Recognition of a MarR family regulator by an antibody Fv

The target, a MarR family transcriptional regulator from Sebaldella termitidis: MLFINRNRYVMFAIKSLTLQLKRLLDESAANIEKDMTGIQAGIIAYINISSETGEVFQKDIEEEFNIRRSTATGILNSLEKNDMLKRESVSYDKRLKKLVLTEKSNLFCKKIRETLIADEKKLTENLTAEEIEFFLKIIAKMMKNIMY

The starting Fv: VH: EVQLQESGPSLVKPSQTLSLTCSVTGDSIARFMLSWIRKFPGNKLEYMGYIVTVFLILYHPSLKSRISITRDTSKNQHYLQLSSVTTEDTATYYCANADGEYWGEGTLVTVSA VL: DIVLTQSPATLSVTPGDSVSLSCRASQSVSTDLHWYQQKSHESPRLLIKYASTRVSGIPSRFSGSGSGTDFTLSINSVETEDFGMYFCQQDFYWPFTFGGGTKLEIK

The predicted pose of the binder on its target:
Amino acid sequence: MLFINRNRYVMFAIKSLTLQLKRLLDESAANIEKDMTGIQAGIIAYINISSETGEVFQKDIEEEFNIRRSTATGILNSLEKNDMLKRESVSYDKRLKKLVLTEKSNLFCKKIRETLIADEKKLTENLTAEEIEFFLKIIAKMMKNIMY
Amino acid sequence: EVQLQESGPSLVKPSQTLSLTCSVTGDSIARFMLSWIRKFPGNKLEYMGYIVTVFLILYHPSLKSRISITRDTSKNQHYLQLSSVTTEDTATYYCANADGEYWGEGTLVTVSA
Amino acid sequence: DIVLTQSPATLSVTPGDSVSLSCRASQSVSTDLHWYQQKSHESPRLLIKYASTRVSGIPSRFSGSGSGTDFTLSINSVETEDFGMYFCQQDFYWPFTFGGGTKLEIK
């Protein structure tokens, strides 16, 4: 509020949209698995996709989601306690623990995919394909500006 | 210091899937937006796609139904898959960062019966 | 899709000559236009980014200018190592596109 003026700062608009989207995704996740949050669902989805091409470790979660080690540890411990993932040793280094989804998580991924498709349709309702394409291009450009 | 290197088959049969790997040394691929670019016979360059995050990947519209770009941060590798190839997919394939400052050496892939 | 038209297709010169290479966009790309050099059996090498910014390590004889639809790469006093292909590339609109190239060759 104090920082919003008629110049309409892009960063605050994005933050506002992100907070509303977080609420939507938290509700979507919790409707499938009790007490599941959007961030937990996002991490499970990341492991599901990334495991197709390689092993996933906690440091990958920290880097991809830009979260501190202690935060990642807490989230992963909660997911393991709820039988959503397991930590398994790798043959070439017994200190390393890869993250492996359980069958419960694989089922969750299948169900959440349908919900995310519906959420995406709701989010993009009344937007043209051209508007969506331009928006994604703009997001990529802004990411390039702040990642370097 | 950052180096990119493509690897994969040099010959692929029509209708098969072309799979290429880009190995990166000198920095983490989580910090780069990596892309795949190909050069056809006759010196035509095509920007095939680039990955911003695992949730935001831009694909060339003409390739959208048969292209996949993925990465594995634990191996520091970037991947291209192009399904249902034809002889028109014969090209030298490059991986590069989105800024264009780092390029792999390129790998020639021939699609021939 | 934004078409980048490069001219001339081939430019034959003697070392020491100064040359200009043209790149024209089918619609405005602002200053999001970049220049690459590619020699035989080598990967593309970025020379100029954002129309006019020379990349670190690129000799000062290379310069770029333009905005919108008309762009120029200039090479003052061509050296023998400069012969090869030159491409412009835009990243203003997706899909990103390259020009057809200009071949700089020895006369």
């Amino acid at each position: 509020m104090l920082f919003i003026n008629r110049n309409r700062y892009v960063m605050f608009a994005i933050k506002s949209l992100t907070l509303q989207l977080k609420r939507l995704l938290d509700e979507s996740a919790a409707n499938i698995e009790k007490d599941m949050t959007g961030i937990q669902a996002g991490i499970i989805a990341y492991i599901n996709i990334s495991s197709e091409t390689g092993e996933v470790f906690q440091k990958d979660i920290e880097e991809e989601f830009n979260i501190r080690r202690s935060t990642a540890t807490g989230i992963l411990n909660s997911l393991e306690k709820n039988d959503m993932l397991k930590r398994e040793s790798v043959s070439y280094d017994k200190r390393l623990k890869k993250l492996v989804l359980t069958e419960k998580s694989n089922l969750f991924c299948k169900k959440i995919r349908e919900t995310l498709i519906a959420d995406e349709k709701k989010l993009t309702e009344n937007l043209t394909a051209e508007e969506i394409e331009f928006f994604l291009k703009i997001i990529a450009k802004m990411m390039k500006n702040i990642m370097y | 210091e950052v180096q990119l290197q493509e690897s994969g088959p040099s010959l692929v049969k029509p209708s098969q899937t072309l799979s290429l790997t880009c190995s990166v040394t000198g920095d983490s691929i989580a910090r780069f937006m990596l892309s795949w670019i190909r050069k056809f016979p006759g010196n035509k360059l095509e920007y095939m796609g680039y990955i911003v995050t695992v949730f935001l990947i831009l694909y060339h519209p003409s390739l959208k139904s048969r292209i996949s770009i993925t990465r594995d941060t634990s191996k520091n590798q970037h991947y291209l898959q192009l399904s249902s190839v034809t002889t028109e997919d014969t090209a030298t394939y490059y991986c590069a960062n989105a800024d264009g400052e780092y390029w792999g050496e390129g790998t020639l892939v021939t699609v021939s019966a | 899709d934004i078409v980048l038209t490069q001219s001339p297709a081939t430019l034959s010169v003697t070392p020491g000559d100064s040359v200009s290479l043209s790149c024209r966009a089918s619609q405005s790309v602002s200053t999001d236009l970049h220049w690459y050099q590619q020699k035989s059996h080598e990967s593309p090498r970025l020379l100029i980014k954002y129309a006019s910014t020379r990349v670190s390590g690129i000799p000062s004889r290379f310069s770029g200018s333009g905005s919108g639809t008309d762009f120029t790469l200039s090479i003052n006093s061509v050296e023998t190592e400069d012969f090869g292909m030159y491409f412009c590339q835009q990243d203003f609109y997706w899909p990103f596109t390259f020009g057809g190239g200009t071949k700089l060759e020895i006369k």

The site was mostly helical. One stretch of the target offered Ala45, Tyr46, Ile49 and Thr53, followed by the acidic Asp60, Glu63 and Glu64. Another, from Glu133 to Tyr148, interspersed nonpolar residues with Lys137, Lys141 and Lys144. Numbering runs sequentially along each chain and follows no antibody scheme. All structures were computed models, and all outcomes were predictions rather than measurements. Each mutant was compared with its parent, the best design up to that point.

The first mutant combined heavy-chain p.Ala30Ile + p.Phe55Leu, in CDR-H1 and CDR-H2. The starting Fv could not be placed reliably on the target, so neither old residue had assignable contacts. Per the model, the pair probably lowered affinity. The mutant's placement was also uncertain, leaving the loss unexplained, and both changes were dropped.

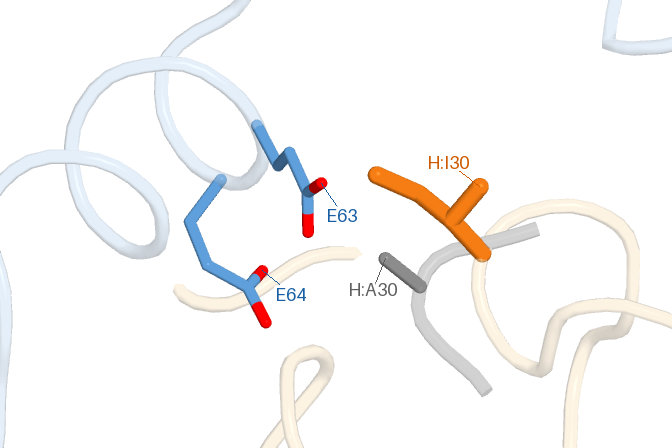
Heavy-chain p.Ala30Ile is shown with target Glu63 and Glu64, the old side chain in gray, the new in orange and the target residues in blue. Each close-up shows one of several predicted models, with close polar atoms joined by dashes; the text follows the consensus of the predictions, so the two can differ.

Light-chain p.Asp32Glu lengthened an acidic side chain in CDR-L1 whose partners were likewise undefined. Engineered into the parent, it left predicted binding about the same. No dependable binding mode emerged, and the aspartate stayed.

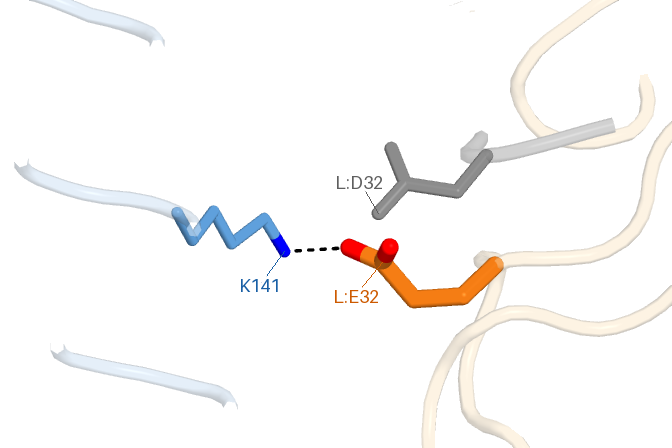
Light-chain p.Asp32Glu is shown with target Lys141.

Heavy-chain p.Phe32Arg replaced a CDR-H1 aromatic ring, also without defined contacts, with a flexible, positively charged side chain. The change was predicted to make the Fv bind far better. The complex now had a credible geometry, although the arginine only grazed target Glu63 and Met147. Attraction to the acidic stretch may have helped orient the Fv, but such light contacts hardly explained the size of the gain. This mutant became the parent.

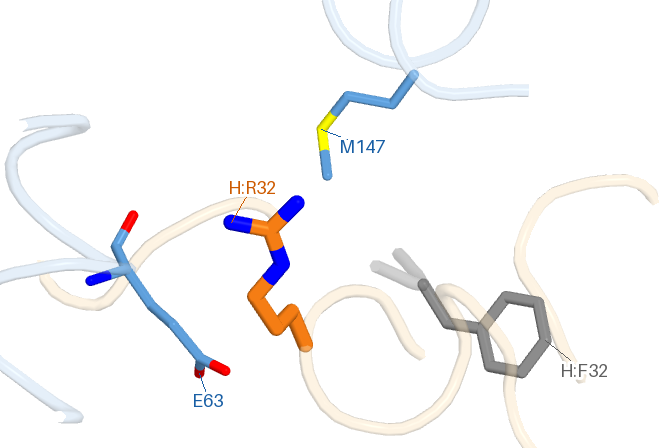
Heavy-chain p.Phe32Arg is shown with target Glu63 and Met147, the old Fv superimposed on the new pose.

Heavy-chain p.Asn97Leu altered a CDR-H3 residue that brushed target Tyr148. According to the model, it probably lowered affinity greatly. The leucine found no lasting partner, heavy-chain Ile29 lost target Met147 and Tyr148, and heavy-chain Met33 also lost Met147. Meanwhile, heavy-chain Phe55 met target Phe65, and heavy-chain Asp72 approached the like charge of target Asp60. These scattered effects suggested that the asparagine helped seat the heavy chain, and it was retained.

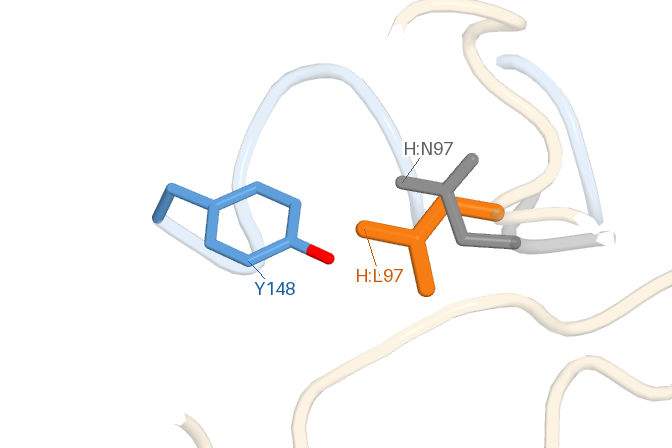
Heavy-chain p.Asn97Leu is shown with target Tyr148.

Heavy-chain p.Arg32Met exchanged the arginine beside target Glu63 and Met147 for a long but neutral residue. Introduced into the parent, it loosened predicted binding sharply, and the Fv again lacked a reliable placement. Since neither phenylalanine nor methionine served here, the charged, hydrogen-bonding guanidinium group seemed to matter more than bulk. Arginine stayed.

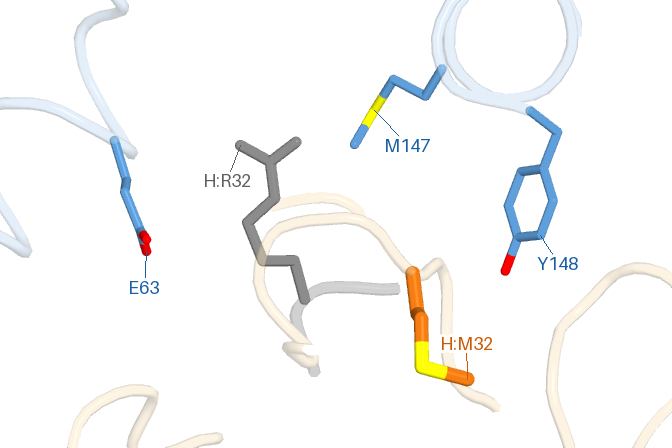
Heavy-chain p.Arg32Met is shown with target Glu63, Met147 and Tyr148, the mutant superimposed on the parent's pose.

Light-chain p.Tyr50Trp enlarged a CDR-L2 ring in marginal contact with target Lys144. The resulting Fv was expected to bind worse. Tryptophan made no persistent contact with the target, perhaps because the broader indole fitted this edge poorly, and it was not kept.

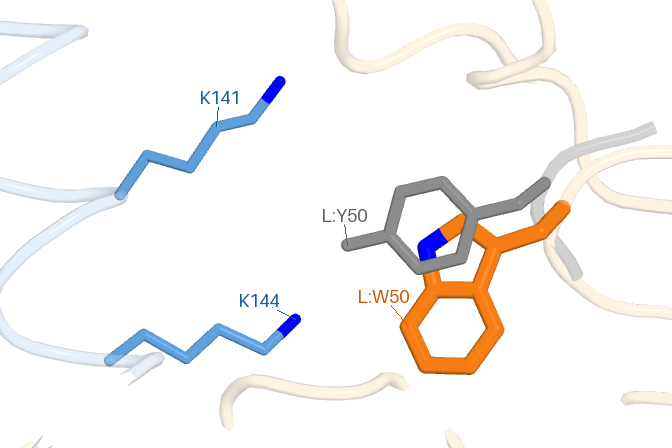
Light-chain p.Tyr50Trp is shown with target Lys141 and Lys144.

Heavy-chain p.Val52Leu + p.Ala98Asp changed a CDR-H2 valine lying against target Ala140 and Met143 and a CDR-H3 alanine lying against target Lys144 and Tyr148. Per the model, the pair probably caused a large fall in affinity. No trustworthy complex remained to inspect. Leucine may have crowded the helix, or aspartate may have been costly to bury even near a lysine, but the effects could not be separated. Neither was carried forward.

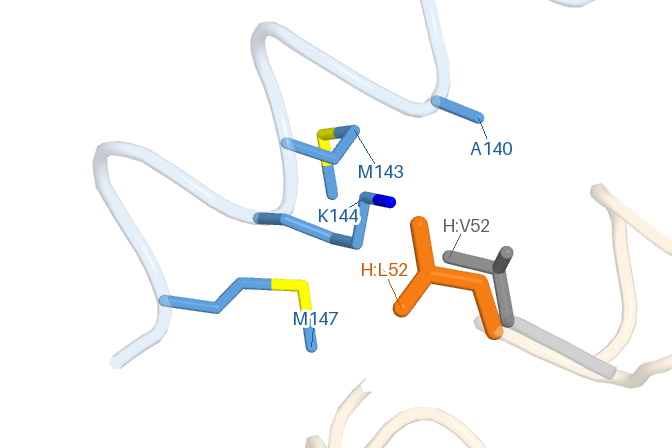
Heavy-chain p.Val52Leu is shown with target Ala140, Met143, Lys144 and Met147.

Light-chain p.Asp32Asn neutralized the aspartate that, in this parent, formed a salt bridge with target Lys141. The change loosened modeled binding. Asparagine kept only a glancing contact with the lysine, and new packing between heavy-chain Met33 and target Met143 did not compensate. Because aspartate and asparagine are so alike in shape, the missing charge was the likely cause. The parent stood.

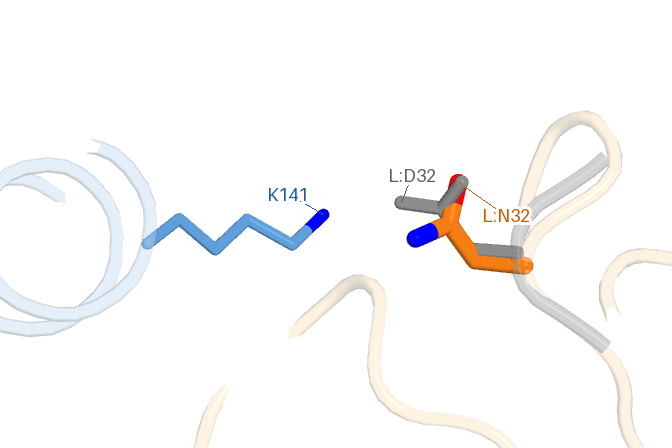
Light-chain p.Asp32Asn is shown with target Lys141.

Light-chain p.Asp91Val removed a CDR-L3 carboxylate at the fringe of target Lys137, Lys141 and Lys144. This was predicted to make the Fv bind worse. The valine made a backbone hydrogen bond to target Lys141 and heavy-chain Asp99 gained a salt bridge with target Lys144, while heavy-chain Ala98 lost target Tyr148. An acid among several lysines can attract them without pairing closely with any, which may explain why the new bonds fell short. The aspartate was kept.

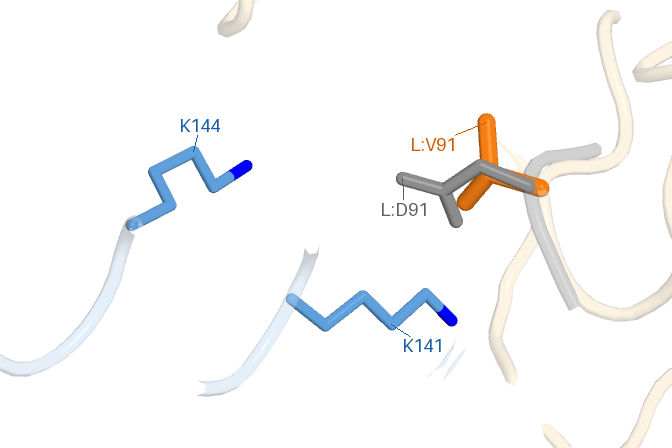
Light-chain p.Asp91Val is shown with target Lys141 and Lys144.

Heavy-chain p.Asn97Val put a compact, branched residue in place of the asparagine bordering target Tyr148. In the model, affinity probably dropped steeply. Valine still brushed the tyrosine, but heavy-chain Ile29 again lost target Met147 and Tyr148. Heavy-chain Phe55 traded target Ile49 for Phe65, heavy-chain Ala30 met target Glu63, and heavy-chain Asp72 neared target Asp60. Nonpolar residues of different sizes had thus caused similar shifts, suggesting a structural role for the polar amide. Asparagine remained.

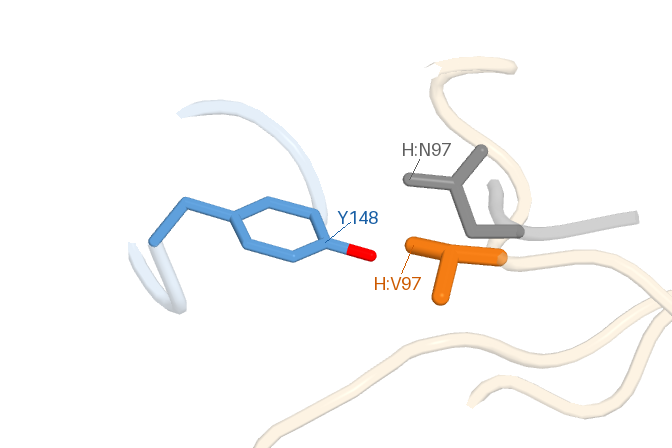
Heavy-chain p.Asn97Val is shown with target Tyr148.

Heavy-chain p.Leu58Phe enlarged a CDR-H2 residue resting on target Leu136. Built into the parent, it tightened predicted binding. The ring kept that contact and also reached target Lys137 and Ala140. Broader coverage of the helix apparently outweighed losses elsewhere: heavy-chain Leu56 and Ser74 parted from target Ile139 and Phe57, respectively, and heavy-chain Arg71 lost a backbone hydrogen bond to target Thr53. This mutant became the parent.

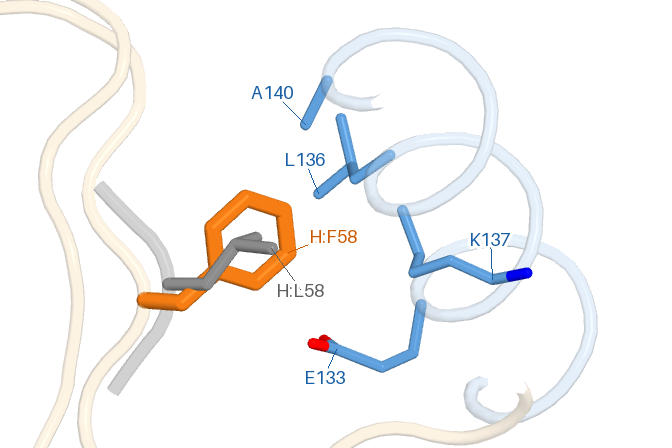
Heavy-chain p.Leu58Phe is shown with target Glu133, Leu136, Lys137 and Ala140.

Light-chain p.Phe92Arg replaced a CDR-L3 residue that lay against target Phe134 and made a backbone hydrogen bond to target Lys137. The Fv was predicted to bind much as before. Both contacts survived, presumably because arginine could also lie along a ring and the backbone bond needed no particular side chain. The parent was unchanged.

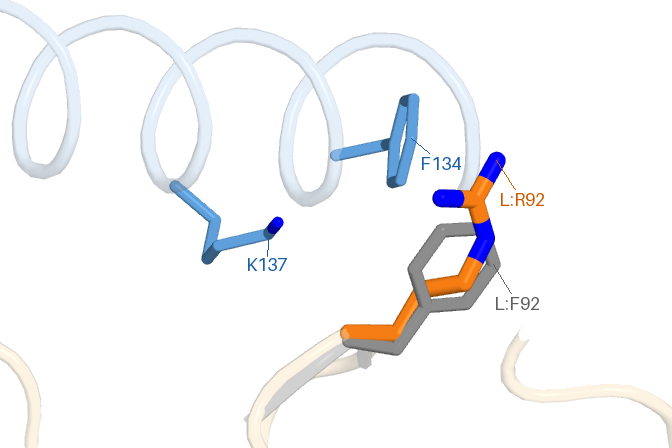
Light-chain p.Phe92Arg is shown with target Phe134 and Lys137.

Heavy-chain p.Val52Ile + p.Asp99Asn enlarged the valine against target Ala140 and Met143 and neutralized a CDR-H3 acid that skimmed target Lys144. Per the model, the pair probably reduced affinity greatly. Both positions kept their contacts, and light-chain Asp91 gained a salt bridge with target Lys144. However, heavy-chain Ile29, Leu56 and Phe58 lost target Tyr148, Leu136 and Lys137, respectively. Added bulk may have displaced the heavy chain, or the lost charge may have mattered. Neither change was isolated, and both were discarded.

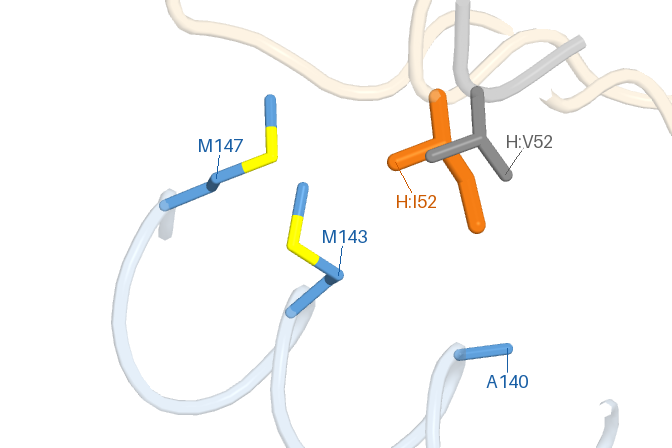
Heavy-chain p.Val52Ile is shown with target Ala140, Met143 and Met147.

Light-chain p.Phe92Arg + p.Phe96Asp replaced two CDR-L3 phenylalanines, the first contacting target Phe134 and Lys137 as before, the second lying against Lys137. Engineered into the parent, the pair strengthened predicted binding. Light-chain Asp96 formed a salt bridge with that lysine, while light-chain Arg92 stayed on target Phe134 but gave up the backbone bond. Heavy-chain Val54 also reached target Ile49. Since the arginine alone had made little difference, the new ion pair was the likely source of the gain, although the aspartate was never tried by itself. Both changes were kept.

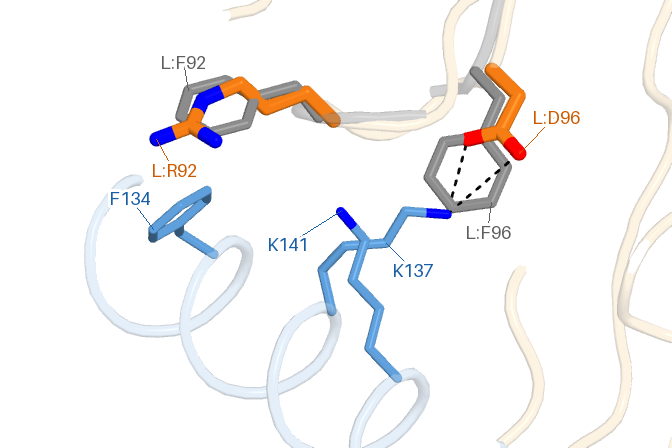
Light-chain p.Phe92Arg + p.Phe96Asp is shown with target Phe134, Lys137 and Lys141.

The best design therefore carried heavy-chain p.Phe32Arg + p.Leu58Phe and light-chain p.Phe92Arg + p.Phe96Asp. Its interface was modeled with confidence, and it was predicted to bind far better than the starting Fv.

The final Fv: VH: EVQLQESGPSLVKPSQTLSLTCSVTGDSIARRMLSWIRKFPGNKLEYMGYIVTVFLIFYHPSLKSRISITRDTSKNQHYLQLSSVTTEDTATYYCANADGEYWGEGTLVTVSA VL: DIVLTQSPATLSVTPGDSVSLSCRASQSVSTDLHWYQQKSHESPRLLIKYASTRVSGIPSRFSGSGSGTDFTLSINSVETEDFGMYFCQQDRYWPDTFGGGTKLEIK

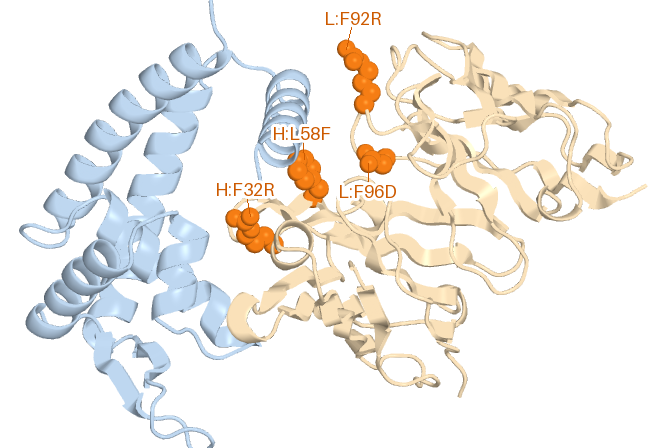
The whole final complex is shown with the target in pale blue, the Fv in pale orange and the side chains that differ from the start as orange spheres.

Against this target, the predictions favored nonpolar heavy-chain packing accompanied by complementary charges. In the heavy chain, Val54 and Phe55 covered target Tyr46 and Ile49; Val52, Leu56 and Phe58 followed the target helix from Leu136 to Met143; and Ile29, Met33 and Ala98 continued from target Lys144 to Tyr148. An aromatic ring was preferred to leucine at heavy-chain position 58, whereas light-chain position 92 accepted phenylalanine or arginine against target Phe134.

The target's lysines called for light-chain acids: Asp32 for Lys141, Asp96 for Lys137, and Asp91 nearby. Its acidic stretch suited heavy-chain arginines, with Arg31 and Arg71 paired to target Glu63 and Glu64, and Arg32 strongly favored despite its modest contacts. The predictions argued against neutralizing heavy-chain Arg32 or light-chain Asp32 and Asp91, making heavy-chain Asn97 nonpolar, or enlarging light-chain Tyr50. On the weaker evidence of paired changes, they also favored keeping heavy-chain Val52 and Ala98 small and heavy-chain Asp99 acidic.